Substitutions in a nanobody designed against Rpo6

The target is Rpo6, a subunit of DNA-directed RNA polymerase, here from an archaeon of the TACK group. The site combines helical residues with neighboring loops, mixing charged side chains, hydrophobic ones and exposed backbone.

Target sequence: MSKGNTSSSKFQVKIGPPWLTRFEKARILGIRALQISFGAPVLIPVEESENIDAIKIAERELEMGVLPIVIVRWTPEGRVQDIPLKFLKLSPP

Starting nanobody, 113 residues: QVQLQESGGGLVQPGGSLRLSCAASGTDIRYLLLGWYRQAPGKERELVASINGYDSTNYAESVEGRFTISRDNVKNTLYLQMNSLKPEDTAMYYCRDKFRDSWGQGTQVTVSS

Backbone model:
């Protein structure tokens, strides 16, 4: 049987920093907030009494790791890397 | 309704170790943004360690390298492993859900000879 060589412990970010850039974060939050505004199901429990808007809900979803998002980075030389969000810190050091 | 219960505090000598636990109830711990905070007598509460839904961690400078935060999603429990304890670590330790600003009751850690 083949070994599981795709384990998370072996992943390396090869293009860009090991954290989610503020531009990538803004794009994720904007797109997700828009989806929620159009009626997409919320992926986290939110109490009605909290009365929070779509952008705040998206922020919570991001922090809670429930968004199955892949970041695509590329270089002018033509290298491309697909980076699952779980391999990036959500803030720079 | 989410409830947080800390345990594992106690009296320990300098250089010793303790492991704090925060049992969450009312929801799956994966839906909480949890961290450990502490408050020494006469001081403000301060962040000690936090962990997000991707298990990325952040530590106060004063505890980095000595404390380790972790989460067990099966037991619905947050942990703080505290090694190389110093008298300056003496405080009431709290577990907090950052999204709702909800706190546990706290567990006392006292480091003295």

Positions are numbered sequentially along each chain, without any antibody numbering scheme. All structures and binding effects here are estimates from modeling and have not been tested by experiment.

At the start, the binder's CDR1 loop rests Y31 on target P45 and L33 on target E63. In CDR2, G53 makes a backbone-to-backbone hydrogen bond with target E63, and Y54 lies against target G65, L85, K86 and L90. In CDR3, F99 touches target R60, E63 and M64 and hydrogen-bonds to R60 through its backbone. Binder R100 forms a salt bridge with target E50, close to the like charge of target R60. Each mutant is compared with the parent sequence, meaning the best design so far.

1. It would seem that Y54R leaves predicted affinity for the target lower. The tyrosine lies across target G65, L85, K86 and L90, whereas the arginine mutant cannot be placed with confidence. A flexible, positive side chain is probably a poor substitute for a ring on this partly hydrophobic patch, especially beside a lysine. The starting design remains the parent sequence.

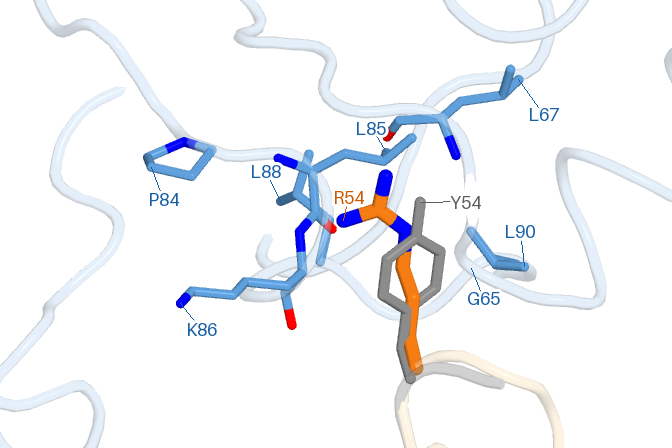
Y54R overlaid on the earlier pose near target G65, L85, K86 and L90, with the old side chain gray, the new one orange and target residues blue. Here and below, any dashes link polar atoms that lie close in one sampled model; the text follows the consensus of the predictions, so the two can differ.

2. The Y31W and F99H mutant is predicted to bind much more strongly than the parent sequence. In CDR1, the larger tryptophan keeps the contact with target P45 and extends to I44. In CDR3, histidine retains the backbone hydrogen bond to target R60 and the packing on R60 and M64, while hydrogen-bonding to E63, which phenylalanine's ring cannot do. Binder K98 also gains a salt bridge with E63. Wider hydrophobic coverage and better partners for the glutamate may both help, though their shares are unknown. Both substitutions are carried forward.

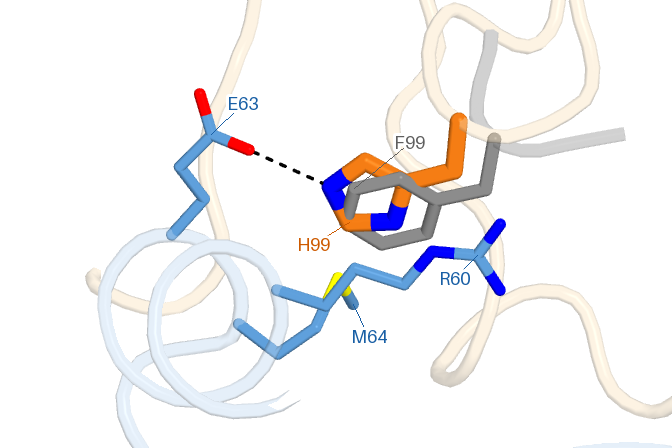
F99H beside target R60, E63 and M64.

3. Carrying S56Q, the binder is expected to attach more firmly. The CDR2 serine only grazes target K89, but the longer glutamine hydrogen-bonds to the backbone of target L88 and L90. Its amide seems well suited to this exposed loop, enough to outweigh the loss of binder T57's backbone hydrogen bond to K89. Q56 joins the parent sequence.

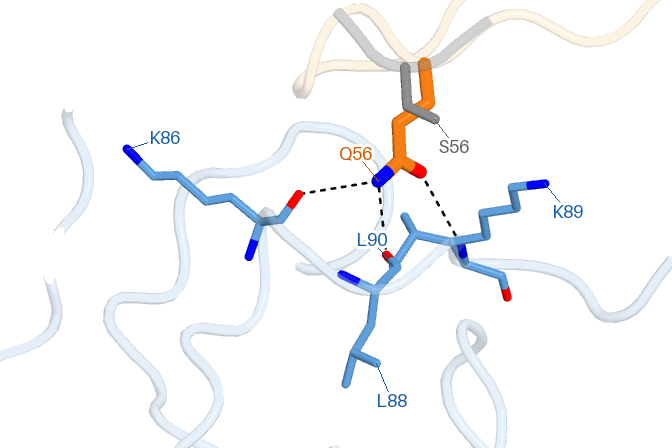
S56Q beside the target segment from K86 to L90.

4. For L33W with Y54L, the predicted binding outlook is strongly negative. In the parent sequence, L33 sits against target E63 and M64 and Y54 covers the patch around L85, but the mutant has no reliable bound arrangement. Tryptophan may crowd the first spot, or leucine may underfill the second, and the pair cannot tell us which. Neither is kept.

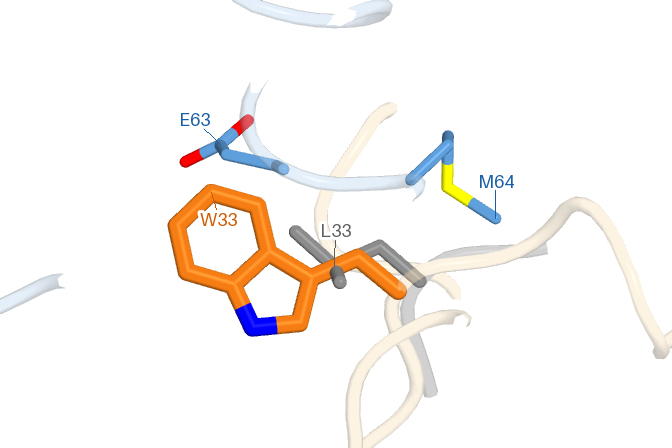
L33W overlaid on the earlier pose, next to target E63 and M64.

5. G53Y together with Y54R appears to lower predicted affinity. Y53 touches target M64 and V66 but gives up glycine's backbone bond to E63. R54 contacts target G65 and hydrogen-bonds to its backbone, leaving L85, K86 and L90 behind. Binder N52 gains contact with M64 and a hydrogen bond to the E63 backbone, while Q56 loses its bonds to L88 and L90. The new contacts apparently fail to repay the lost ones, and the parent sequence stands.

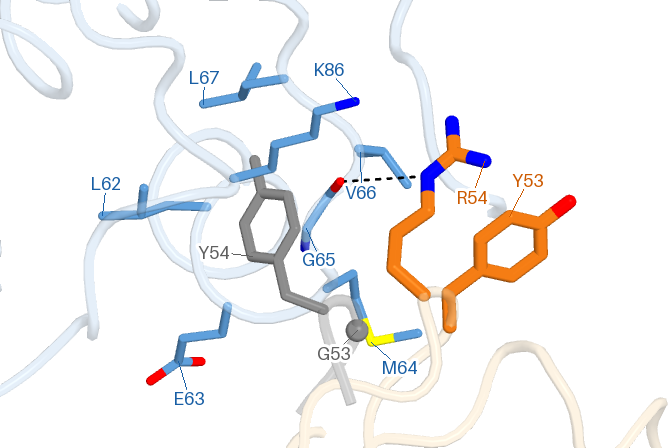
G53Y and Y54R near target E63, M64, G65, V66 and K86.

6. The Y54D mutant seems, in the model, to bind far more weakly than the parent sequence. The ring's contacts with target G65, L85, K86 and L90 give way to an uncertain placement of the binder. Although aspartate could in principle pair with K86, it is short and costly to bury. With both charges unfavorable here, the patch probably needs surface coverage more than a charged partner. Tyrosine stays.

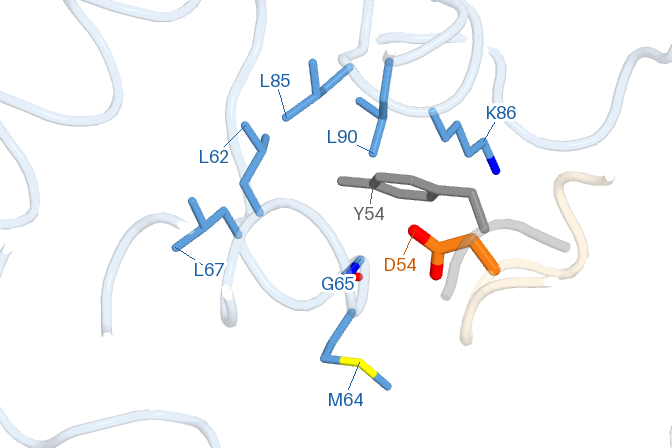
Y54D overlaid on the earlier pose near target G65, L85, K86 and L90.

7. With L32Y and Y54H, the binder is expected to attach much less firmly. Binder L32 just brushes target M64, and tyrosine adds only glancing contact with E47, E50 and R60. Histidine at 54 keeps target G65 alone. CDR3 changes too, as H99 loses its backbone bond to target R60 and R100 loses its salt bridge with E50. This suggests a shift of the whole binder, which cannot be assigned to either substitution. Both are dropped.

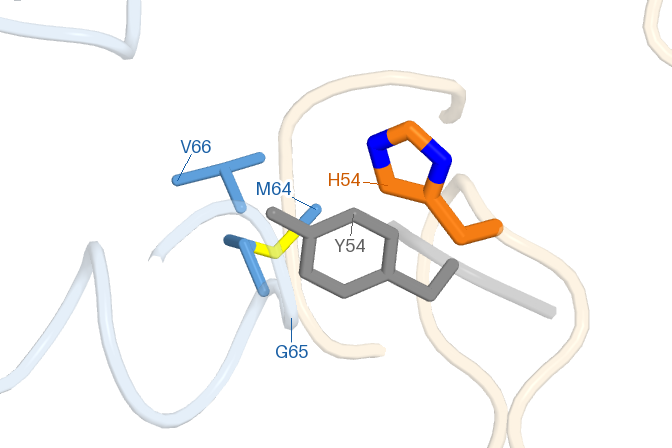
Y54H near target M64, G65 and V66, with the earlier binder overlaid on the new pose.

8. For G53F, the computed outlook is sharply unfavorable. Glycine bonds backbone to backbone with target E63, and with phenylalanine there the model finds no convincing complex. Glycine permits close approach and unusual backbone angles, either of which a ring could compromise. That reading fits mutant 5, where tyrosine is accommodated but the bond is lost. G53 is retained.

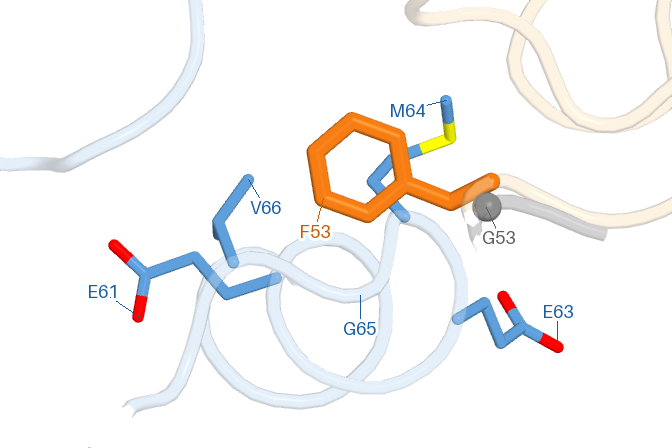
G53F overlaid on the earlier pose near target E63, M64, G65 and V66.

9. It would seem that N52H with Y54H leaves modeled affinity lower. Binder N52 lightly touches target E63 and L90, and H52 only E63. H54 lies against target G65 and K86 and hydrogen-bonds to the G65 backbone, but misses L85 and L90. As in mutant 7, the smaller, more polar ring leaves the leucines uncovered, a plausible cause of the decline. The parent sequence is unchanged.

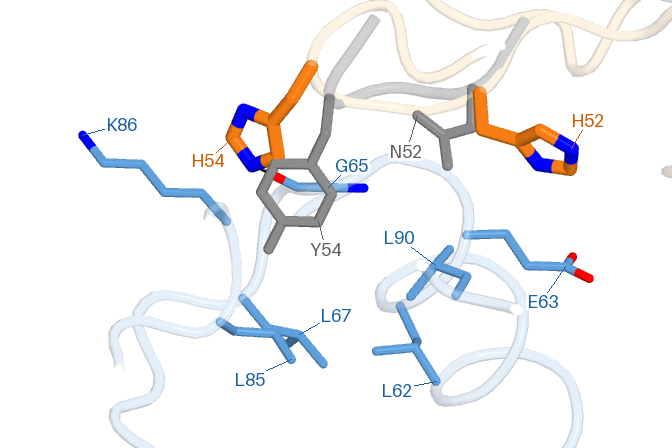
N52H and Y54H near target E63, G65, L85, K86 and L90.

10. The L32N and R100K mutant is predicted to bind far less strongly than the parent sequence. Position 32 skims target M64 before and after. Lysine at 100 keeps the positive charge but loses the salt bridge with target E50 and merely grazes E47. Binder H99 loses its hydrogen bonds to R60 and E63, although Q56 gains contact with target K89. Arginine's reach and broad charged group may matter, but L32N could also unsettle the loops. Neither is adopted.

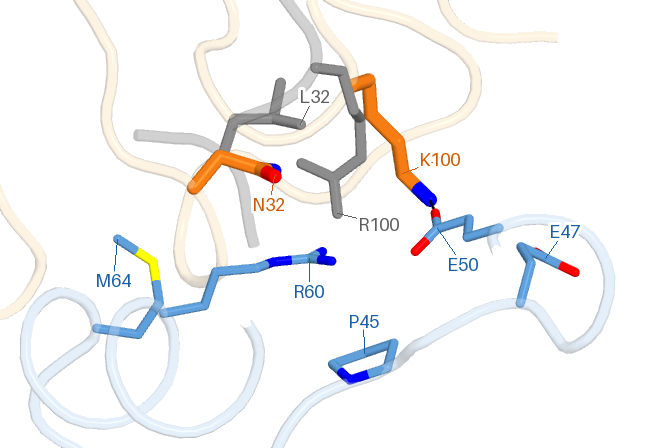
L32N and R100K near target E47, E50, R60 and M64.

11. Carrying H99W, the binder is expected to attach less firmly. Tryptophan preserves the backbone bond to target R60 and lies against E59, R60 and E63, but loses the M64 contact and the hydrogen bond to E63. Like the original phenylalanine, it touches the glutamate without bonding to it, which suggests that a compact polar ring suits this position. H99 stays.

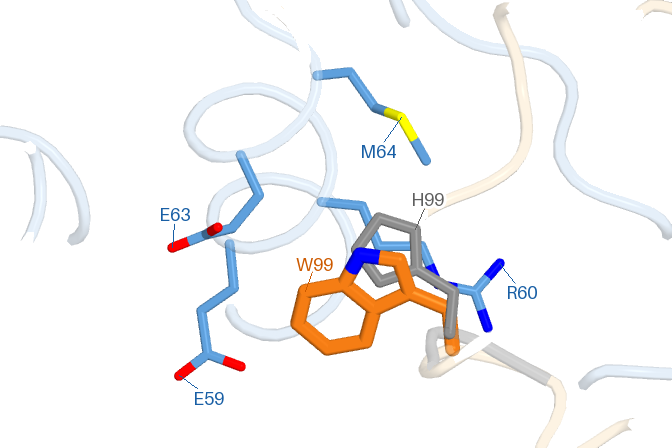
H99W beside target E59, R60, E63 and M64.

12. For K98R with R100G, predicted binding looks much poorer. Arginine at 98 maintains the salt bridge with target E63, while glycine at 100 makes no lasting contact. The lost E50 salt bridge is the likelier explanation, perhaps along with a more flexible CDR3, though neither substitution is tested alone. Removing the like charge beside target R60 does not appear to compensate. Both are set aside.

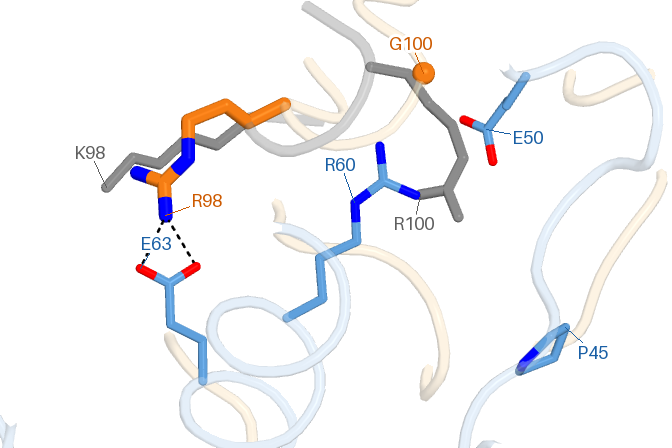
K98R and R100G near target E50, R60 and E63.

13. L33Y appears to leave predicted affinity about where it was. Leucine touches target E63 and M64, and tyrosine only E63. This position can evidently accept a ring, and the M64 contact may be dispensable or offset in a way the contacts do not show. With no clear gain, the parent sequence keeps leucine.

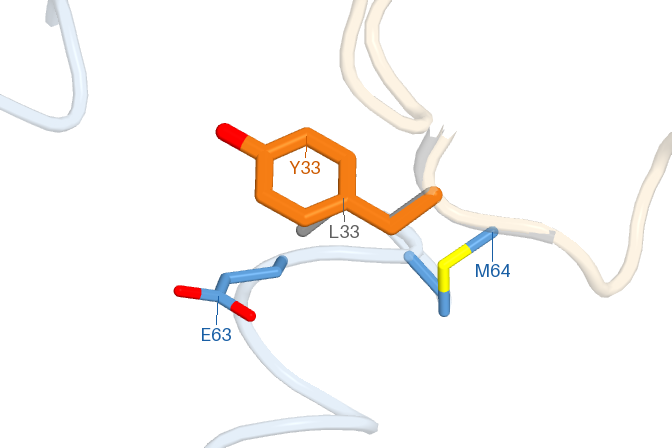
L33Y beside target E63 and M64.

14. The L33F and K98L mutant seems, by prediction, to bind much more weakly than the parent sequence. F33 preserves contact with target E63 and M64, but L98 cannot form the E63 salt bridge and has no stable target contact. Neighboring H99 loses its hydrogen bonds to R60 and E63 and its contact with M64. Since tyrosine is tolerated at 33, suspicion falls mainly on K98L, without proof. Neither is carried forward.

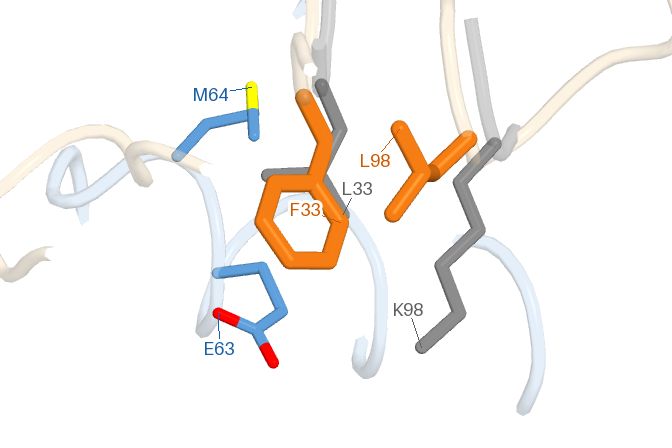
L33F and K98L near target E63 and M64.

15. With G53W, the binder is expected to attach far less firmly. In place of glycine's backbone bond to target E63, there is no dependable binding arrangement at all. Together with the phenylalanine and tyrosine mutants, this suggests that bulk at 53 obstructs the close backbone pairing. Glycine remains.

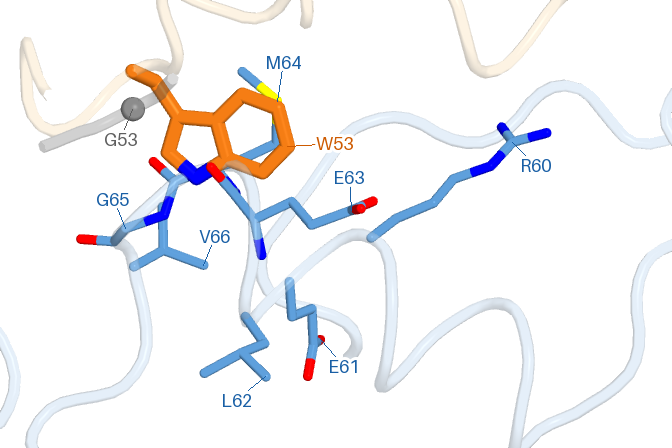
G53W overlaid on the earlier pose along target R60 to V66.

16. For W31I with H99W, the modeled outlook is strongly negative. The parent sequence has W31 on target I44 and P45 and H99 engaging R60, E63 and M64, but this mutant's position is unresolved. H99W alone causes a milder decline, so replacing the broad ring at 31 with isoleucine probably adds to the cost, at least in this background. Both are discarded.

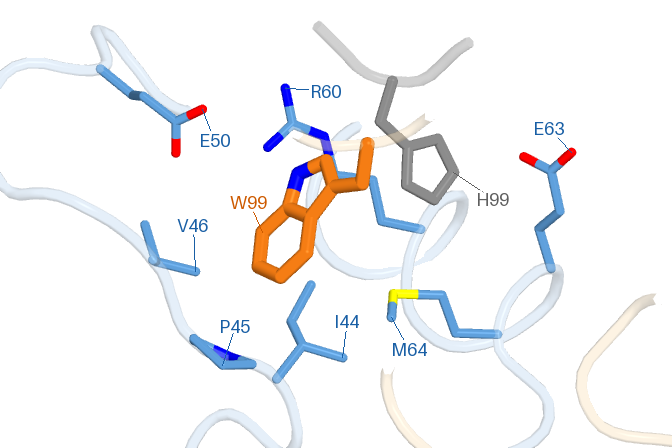
H99W with target I44, P45, R60, E63 and M64 in view.

17. It would seem that L33K with Q56Y leaves predicted affinity far lower. Binder L33 contacts target E63 and M64, and Q56 bonds to the backbone of L88 and L90, but the mutant yields no trustworthy complex. Tyrosine lacks glutamine's amide, and lysine brings charge to a packing position. Either could be responsible, and neither is kept.

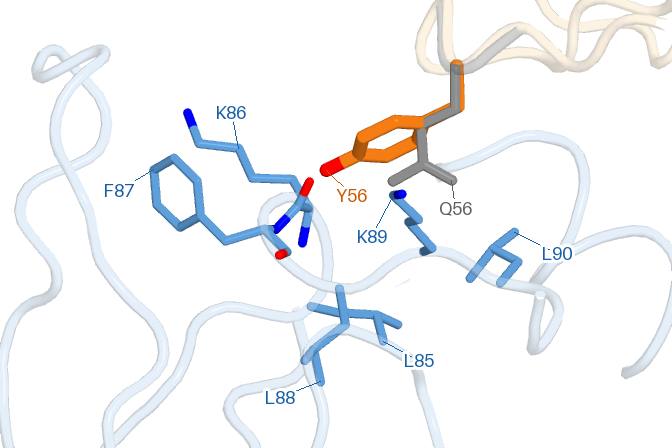
Q56Y overlaid on the earlier pose beside target L88, K89 and L90.

The best design overall is mutant 3, which carries Y31W, S56Q and F99H. It is predicted to bind far better than the starting nanobody, with moderate confidence in the modeled interface.

Final sequence: QVQLQESGGGLVQPGGSLRLSCAASGTDIRWLLLGWYRQAPGKERELVASINGYDQTNYAESVEGRFTISRDNVKNTLYLQMNSLKPEDTAMYYCRDKHRDSWGQGTQVTVSS

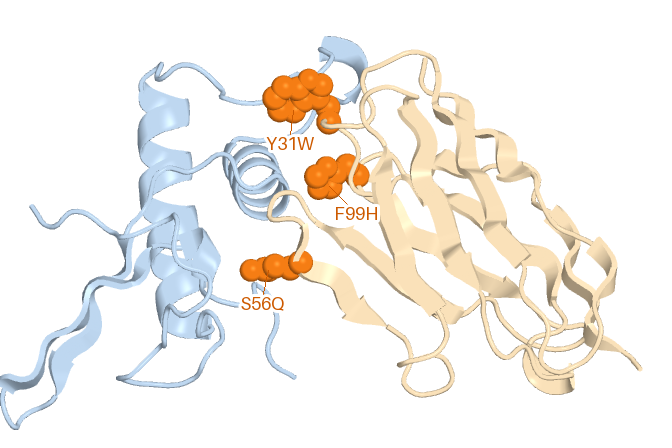
The final complex, with the target pale blue, the binder pale orange and side chains that differ from the start as orange spheres.

The predictions favor a binder that surrounds target E63 with complementary partners: a positive side chain at 98, a compact hydrogen-bonding ring at 99, and glycine at 53 for backbone pairing. On either side, they favor broad aromatic residues, with W31 over target I44 and P45 and Y54 across G65, L85, K86 and L90. Glutamine at 56 suits the exposed backbone of target L88 and L90, and arginine at 100 suits E50. Position 33 accepts leucine or tyrosine. The evidence for 31, 98 and 100 is less direct, because they change only in paired substitutions.

The predictions argue against bulky rings at 53, charged or smaller replacements at 54, tryptophan at 99, and changes that sacrifice the CDR3 salt bridges. On this target, a new contact appears most useful when it leaves the main existing ones in place.